User: A binder for the DUF2922 domain-containing protein from Bacillota faces a mixed surface: a strand edge with backbone groups to pair, hydrophobic side chains between that strand and a helix, and polar loops around them. How can one small protein suit all three?

The target sequence is MANSRLEMIFKNQLDKRTTISIDNPRDDLTDMEVSTAMNEIILKNIFNSSGGDLVAIAGARIVTTNVQELNIA

The starting design, a 92-residue minibinder, is MSLAERAHARFVAILNLFEGSEAMKRRIQKKHGLSPTQLERVEKKAGSVFFKLVKRKLKSAEKKSKDTERFTPEDMEIILEKGVEKYRLSGQ

Co-folded model of the target and the binder:
Amino acid sequence: MANSRLEMIFKNQLDKRTTISIDNPRDDLTDMEVSTAMNEIILKNIFNSSGGDLVAIAGARIVTTNVQELNIA
Amino acid sequence: MSLAERAHARFVAILNLFEGSEAMKRRIQKKHGLSPTQLERVEKKAGSVFFKLVKRKLKSAEKKSKDTERFTPEDMEIILEKGVEKYRLSGQ
């Protein structure tokens, strides 16, 4: 089974990128569902004046890794 | 829309990204004997736990020069369990 993760990439108030990653995302996710989730994360953080607050979406991607186990023992 | 409705929508939007999220919610509901309304209130409490954790993880990542924070389905189930605890403590 392939290992997949969704990387949601944000910019914070310090103009640095921050990624929130989730493991085992649904394989039928729509761009809208991902965008909605990212906007909810930003909305909560916008009202927080601490450094590192998320203020903008920078992007999102699905990363998939395949692992083949070899029979060597 | 109210703050409570907003908090619920925020958490549900995040939880729905995970494969098996509906089975996870049903498992929690059955385990704790929750009505549909009680599950919704639990989800709202879980949302508070989740966003506090996100804020803490982002501050920790900044200090360690890491720019990625990771959540697993197991993390989300633990957060839901903490939501049940907070729901029960909130005057129930």

Model: The starting design lays a short strand along the target's strand and sets its first and third helices against the neighbouring surface. All structures and changes in binding here come from computation, not measurement.

User: Binder F51, in the third helix, rests against target I41 and K44. With F51N, would you expect a stronger or weaker binder?

Model: Stronger, by prediction, so F51N is carried forward. N51 touches target I46, and binder R10 gains a hydrogen bond to the backbone of target E40. A small polar amide may suit this spot better than a hydrophobic ring.

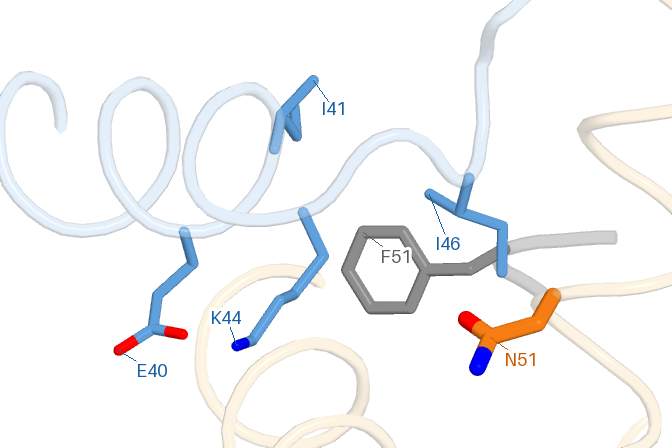
F51N near target E40, I41, K44 and I46, with the old side chain gray, the new one orange and target residues blue. These views use one predicted model apiece and draw its polar contacts as dashes; the text counts only contacts that most of the models share.

User: Further along that helix, binder E62 touches target S50. True or false: E62N would outperform the best design so far.

Model: False, the two are predicted to tie, and E62 stays. N62 has no lasting contact with the target, which suggests that the glutamate's contact contributes little.

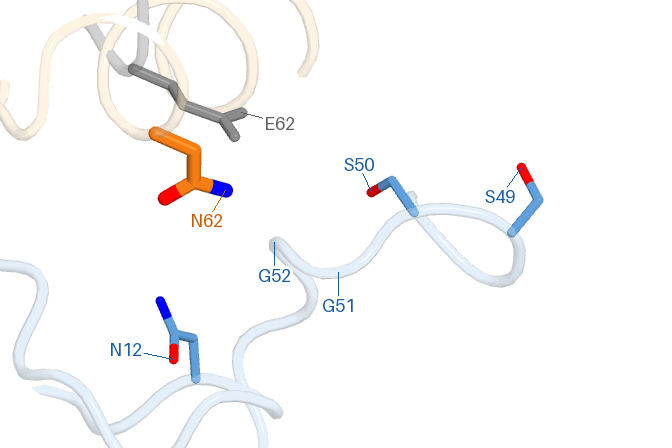
E62N with target N12, S49, S50, G51 and G52.

User: Binder L17, in the first helix, sits among target M8, I22, L29 and A37, and shares a backbone hydrogen bond with target R26. Characterise the binding outcome of L17F.

Model: Greatly impaired binding is predicted. F17 keeps those contacts and also reaches target L6 and V34, but binder R10 loses its bond to target E40, and binder A13 and I14 lose target A37 and I41, respectively. The rigid ring probably enters the pocket at the cost of unseating the helix.

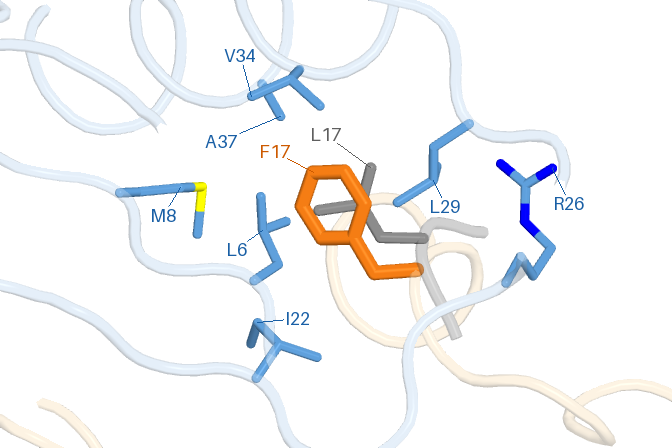
L17F among target L6, M8, I22, L29, V34 and A37.

User: Binder L58, in the third helix, leans on target F47. Which direction does affinity move with L58I?

Model: Nowhere; predicted affinity stays about level, and L58 is retained. I58 makes no steady contact, so the leucine's touch on the target seems dispensable.

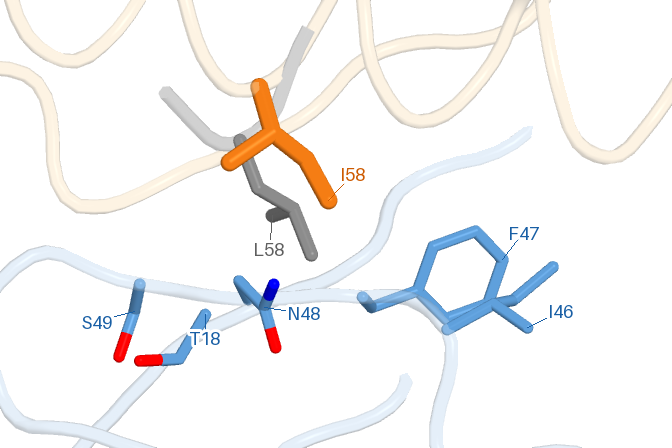
L58I with target T18, I46, F47, N48 and S49.

User: Binder A13, in the first helix, faces target A37. Would A13V make a stronger or weaker binder?

Model: Weaker, in the prediction. V13 touches target A37 and E40, while binder R10 leaves E40 and bonds to the backbone of target K44. A branched side chain may crowd the place where the two helices meet.

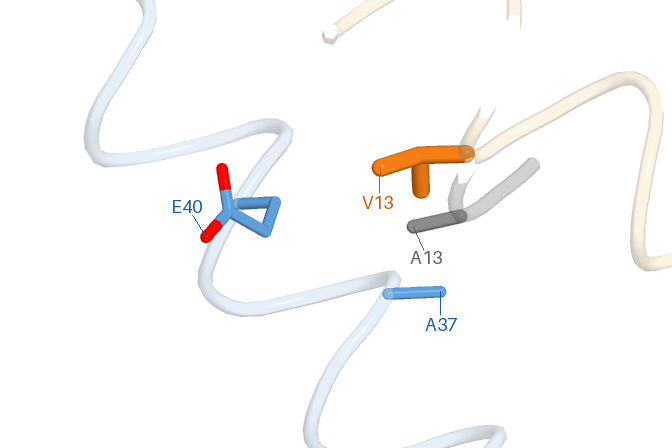
A13V beside target A37 and E40.

User: Binder F18, in the loop after the first helix, covers target I22 and D23. True or false: F18D would bind better than the best design so far.

Model: False, it is predicted to do far worse. The binder cannot be placed reliably on the target, so there are no new contacts to read. Plausibly, aspartate both uncovers the hydrophobic I22 and brings a negative charge close to that of D23.

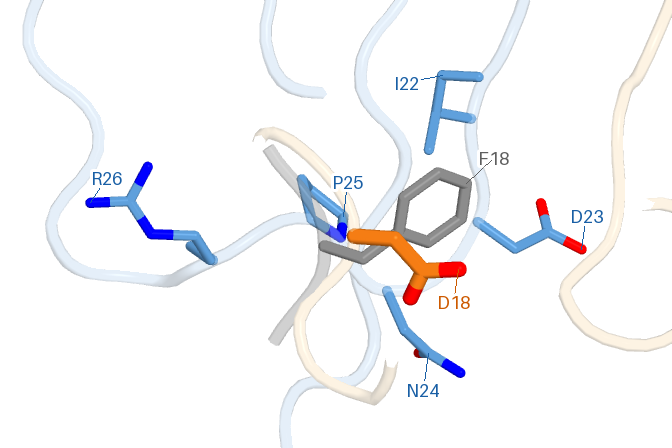
F18D with target I22, D23, N24, P25 and R26.

User: Back in the third helix, binder N51 touches target I46. How would you characterise the outcome of N51L?

Model: Impaired binding, as modelled, so N51 stays. L51 finds no steady partner on the target. Leucine and phenylalanine both trail asparagine, which hints that polarity is useful here.

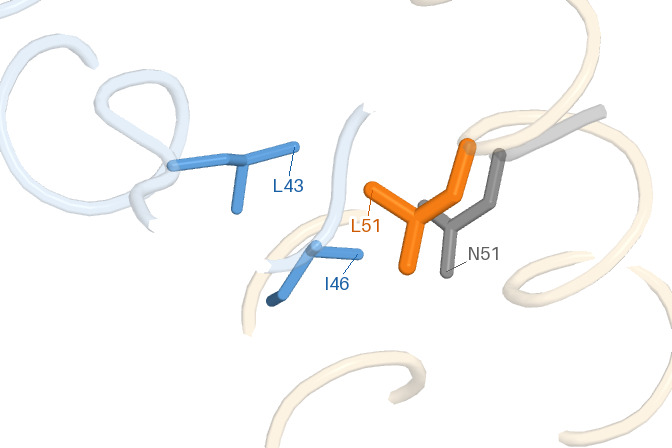
N51L near target L43 and I46.

User: Binder D67, in the loop before the strand, makes a backbone hydrogen bond with target T19. Which way does affinity go with D67N?

Model: Computed affinity stays put, and D67 remains. N67 makes the same bond, which runs between backbones and presumably has no need of the charge.

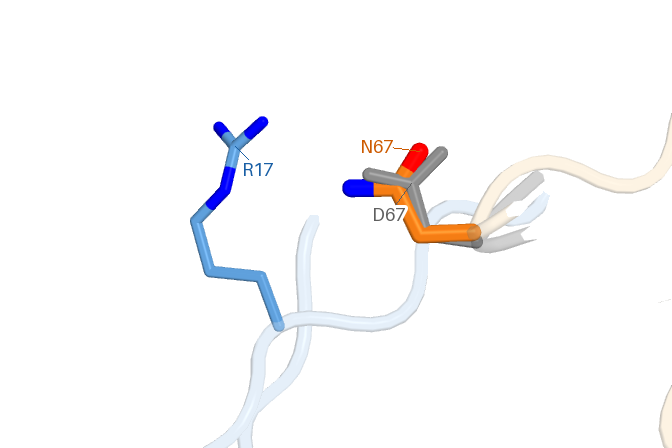
D67N near target R17.

User: Binder T68, in the strand, lies against target T19. Would you call T68Y a stronger or weaker binder?

Model: Neither; it is predicted to be comparable and is not kept. Y68 still touches T19, and its larger ring apparently finds nothing more to hold.

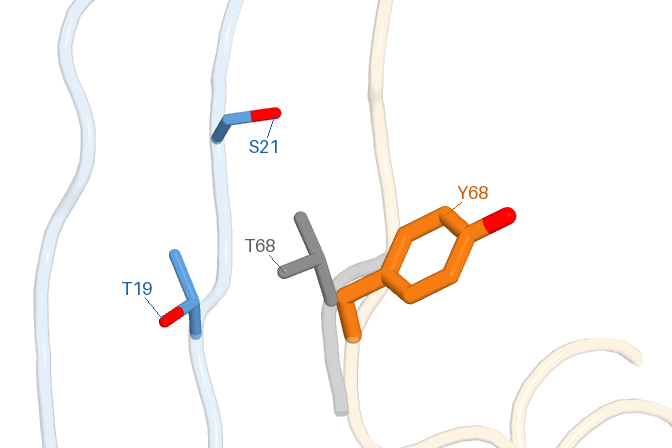
T68Y beside target T19 and S21.

User: Return to binder L17, enclosed by target M8, I22, L29 and A37. True or false: L17Y would outperform the best design so far.

Model: False, it is expected to underperform by a wide margin. Y17 keeps the pocket contacts and adds target L6, but binder R10 and A13 lose target E40 and A37, respectively. As with phenylalanine, the ring seems to disturb the helix, and its hydroxyl may be costly to bury.

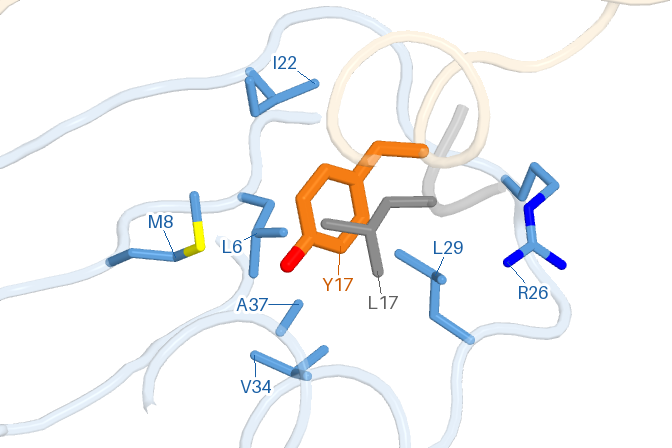
L17Y among target L6, M8, I22, L29 and A37.

User: Binder T72, just past the strand, only grazes target D23. Characterise the outcome of T72Y.

Model: Essentially unchanged binding is predicted, so T72 stays. Y72 settles against D23 while binder R70 loses its packing there, perhaps trading one contact for another.

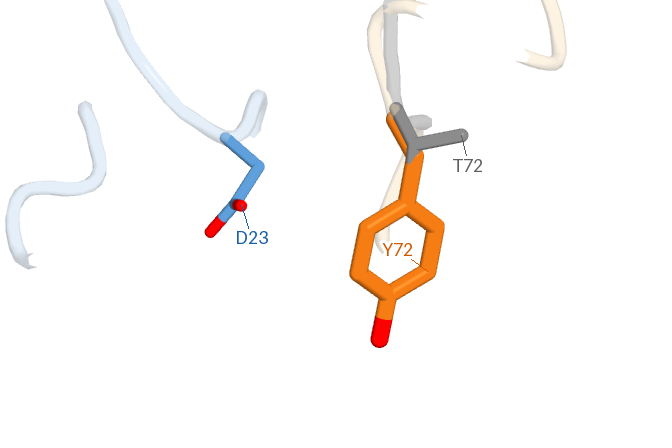
T72Y beside target D23.

User: Binder R10, in the first helix, touches target E40 and I46 and hydrogen-bonds to the E40 backbone. Where does affinity move with R10Y?

Model: Downward, by prediction. Y10 meets target I41 and F47, but the hydrogen bond is gone and binder A13 loses target A37. The stiff, bulky ring may shift the helix.

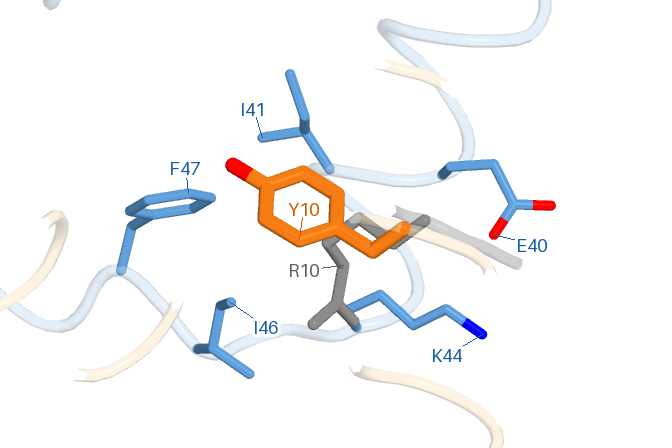
R10Y with target E40, I41, K44, I46 and F47.

User: Binder L58 still rests on target F47. Would L58M give a stronger or weaker binder?

Model: Neither; modelled binding is much as before, and L58 stays. M58 touches target T18 instead. With leucine, isoleucine and methionine all comparable, this position looks tolerant of different hydrophobic shapes.

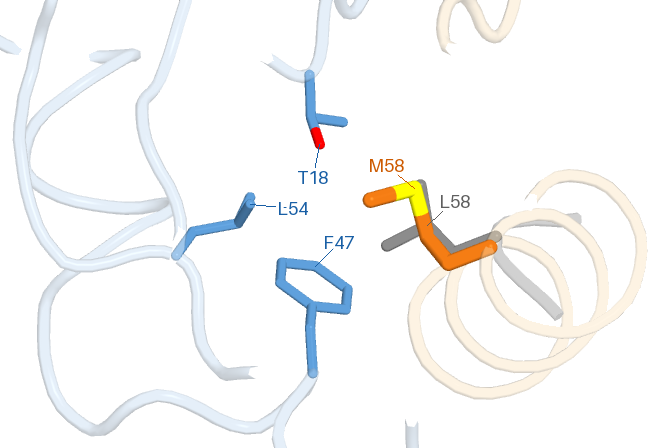
L58M with target T18, F47 and L54.

User: Binder E69, in the strand, pairs its backbone with target T19 and S21. True or false: E69I would outperform the best design so far.

Model: True, it is predicted to bind better, and E69I is carried forward with F51N. I69 keeps the pairing and adds contact with target I20, while binder N51 gains target F47. Isoleucine favors strand geometry and is probably a better neighbour for I20 than a charged glutamate.

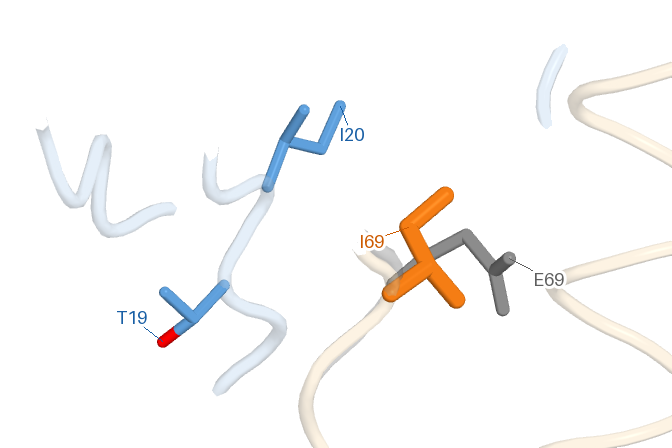
E69I beside target T19 and I20.

User: In this design, binder E62 touches target S49 and S50 and hydrogen-bonds to the S50 backbone. Characterise the outcome of E62H.

Model: About unchanged, in predicted binding, so E62 remains. H62 has no stable contact, and binder N51 loses target F47. The bond to the target loop seems worth little, possibly because water competes for it.

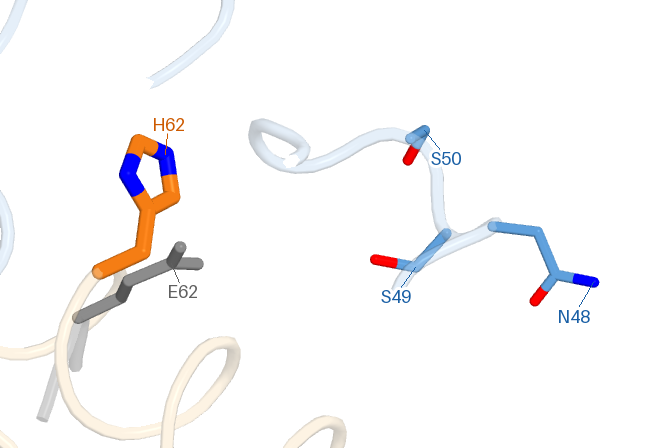
E62H near target N48, S49 and S50.

User: Binder L17 now contacts target M8, I22, L29, V34 and A37. Which direction does affinity take with L17W?

Model: Downward, as computed. W17 keeps these contacts except V34, while binder R6 and R10 lose their salt bridge and hydrogen bond, respectively, to target E40. Again an aromatic ring appears to displace the helix. The contacts do not explain why the largest ring costs less than the smaller ones, though the parent design differs.

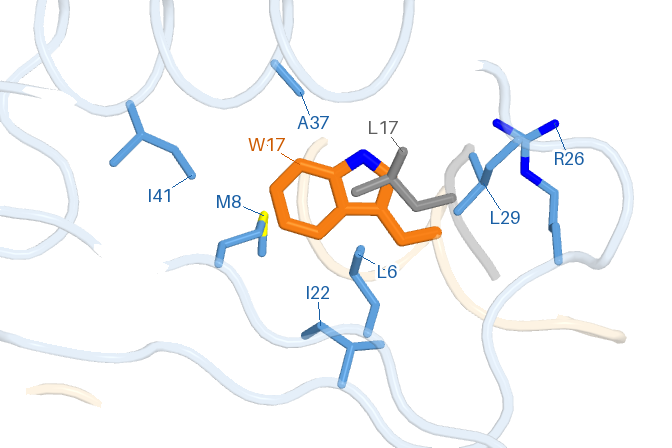
L17W among target M8, I22, L29, A37 and I41.

User: Binder F71, in the strand, lies on target I20 and pairs its backbone with target S21 and D23. Would F71Y be stronger or weaker?

Model: Weaker, the prediction says. Y71 keeps those contacts and adds target I22, but binder R6 and R10 lose their bonds to target E40. The added hydroxyl may fit poorly in these hydrophobic surroundings.

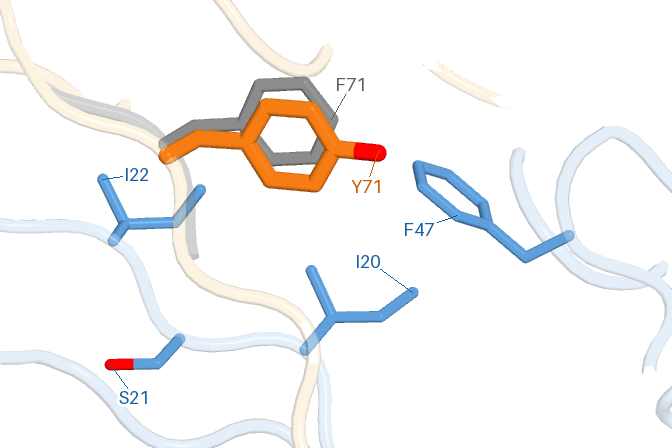
F71Y with target I20, S21, I22 and F47.

User: Binder R10 now touches target E40, I41 and F47 and hydrogen-bonds to the backbones of target E40 and L43. True or false: R10T would beat the best design so far.

Model: True, and by a large predicted margin, so R10T is kept. T10 nestles against target I46. Binder R6 leaves target E40 and L43 to bond with the backbones of target K44 and N45, binder M1 reaches K44, and binder A13 loses target A37. A compact residue may let the helix settle in a way that neither arginine nor tyrosine allows.

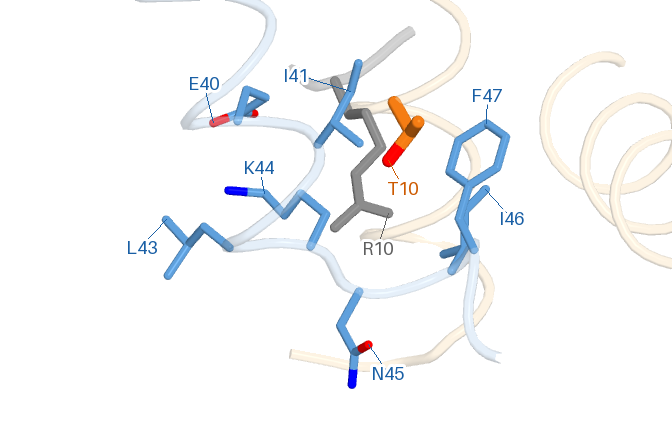
R10T with target E40, I41, L43, K44, N45, I46 and F47.

User: Binder D67 still shares its backbone bond with target T19. Which way does affinity move with D67N in this setting?

Model: Nowhere much, by prediction, and D67 stays. N67 preserves the bond, again suggesting that the charge matters little.

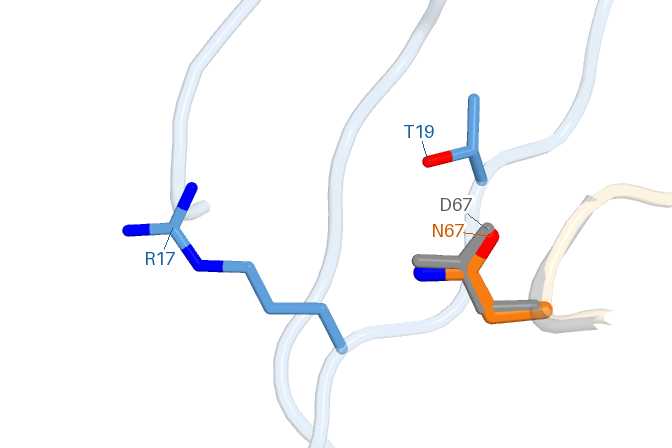
D67N near target R17 and T19.

User: Which design is best overall?

Model: The one combining R10T, F51N and E69I. It is predicted to bind far better than the start, and its interface is modelled with confidence.

Its sequence is MSLAERAHATFVAILNLFEGSEAMKRRIQKKHGLSPTQLERVEKKAGSVFNKLVKRKLKSAEKKSKDTIRFTPEDMEIILEKGVEKYRLSGQ

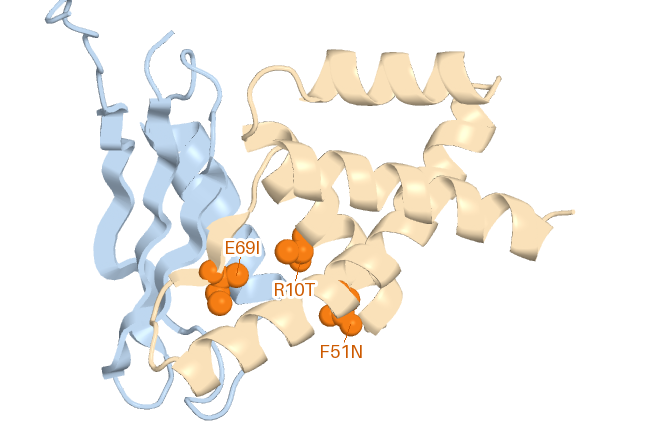
The whole final complex, with the target pale blue, the binder pale orange and the side chains changed by R10T, F51N and E69I as orange spheres.

User: What does this target want from a binder?

Model: The predictions favor backbone pairing from binder positions 67, 69 and 71 to target T19, S21 and D23, with hydrophobic side chains alongside. That means isoleucine at binder position 69, and binder F71 and F18 covering the region around target I20 and I22.

In the binder's first helix, they favor leucine at 17 for the pocket lined by target M8, L29 and A37, a small alanine at 13, and a compact threonine at 10 against target I46. In the best design, binder I14, F50 and V54 also gather around target F47, though no edit tests them. Binder position 51 does best with a polar asparagine, while 58, 62, 67, 68 and 72 tolerate the edits tried.

The predictions argue against giving the binder an aromatic ring at 17, a bulky residue at 10, valine at 13, aspartate at 18, a large hydrophobe at 51 or a hydroxyl on the ring at 71. Several of these add local contacts while others vanish along the first helix, so the side chains favored appear to be those that fit their own site and leave that helix well seated.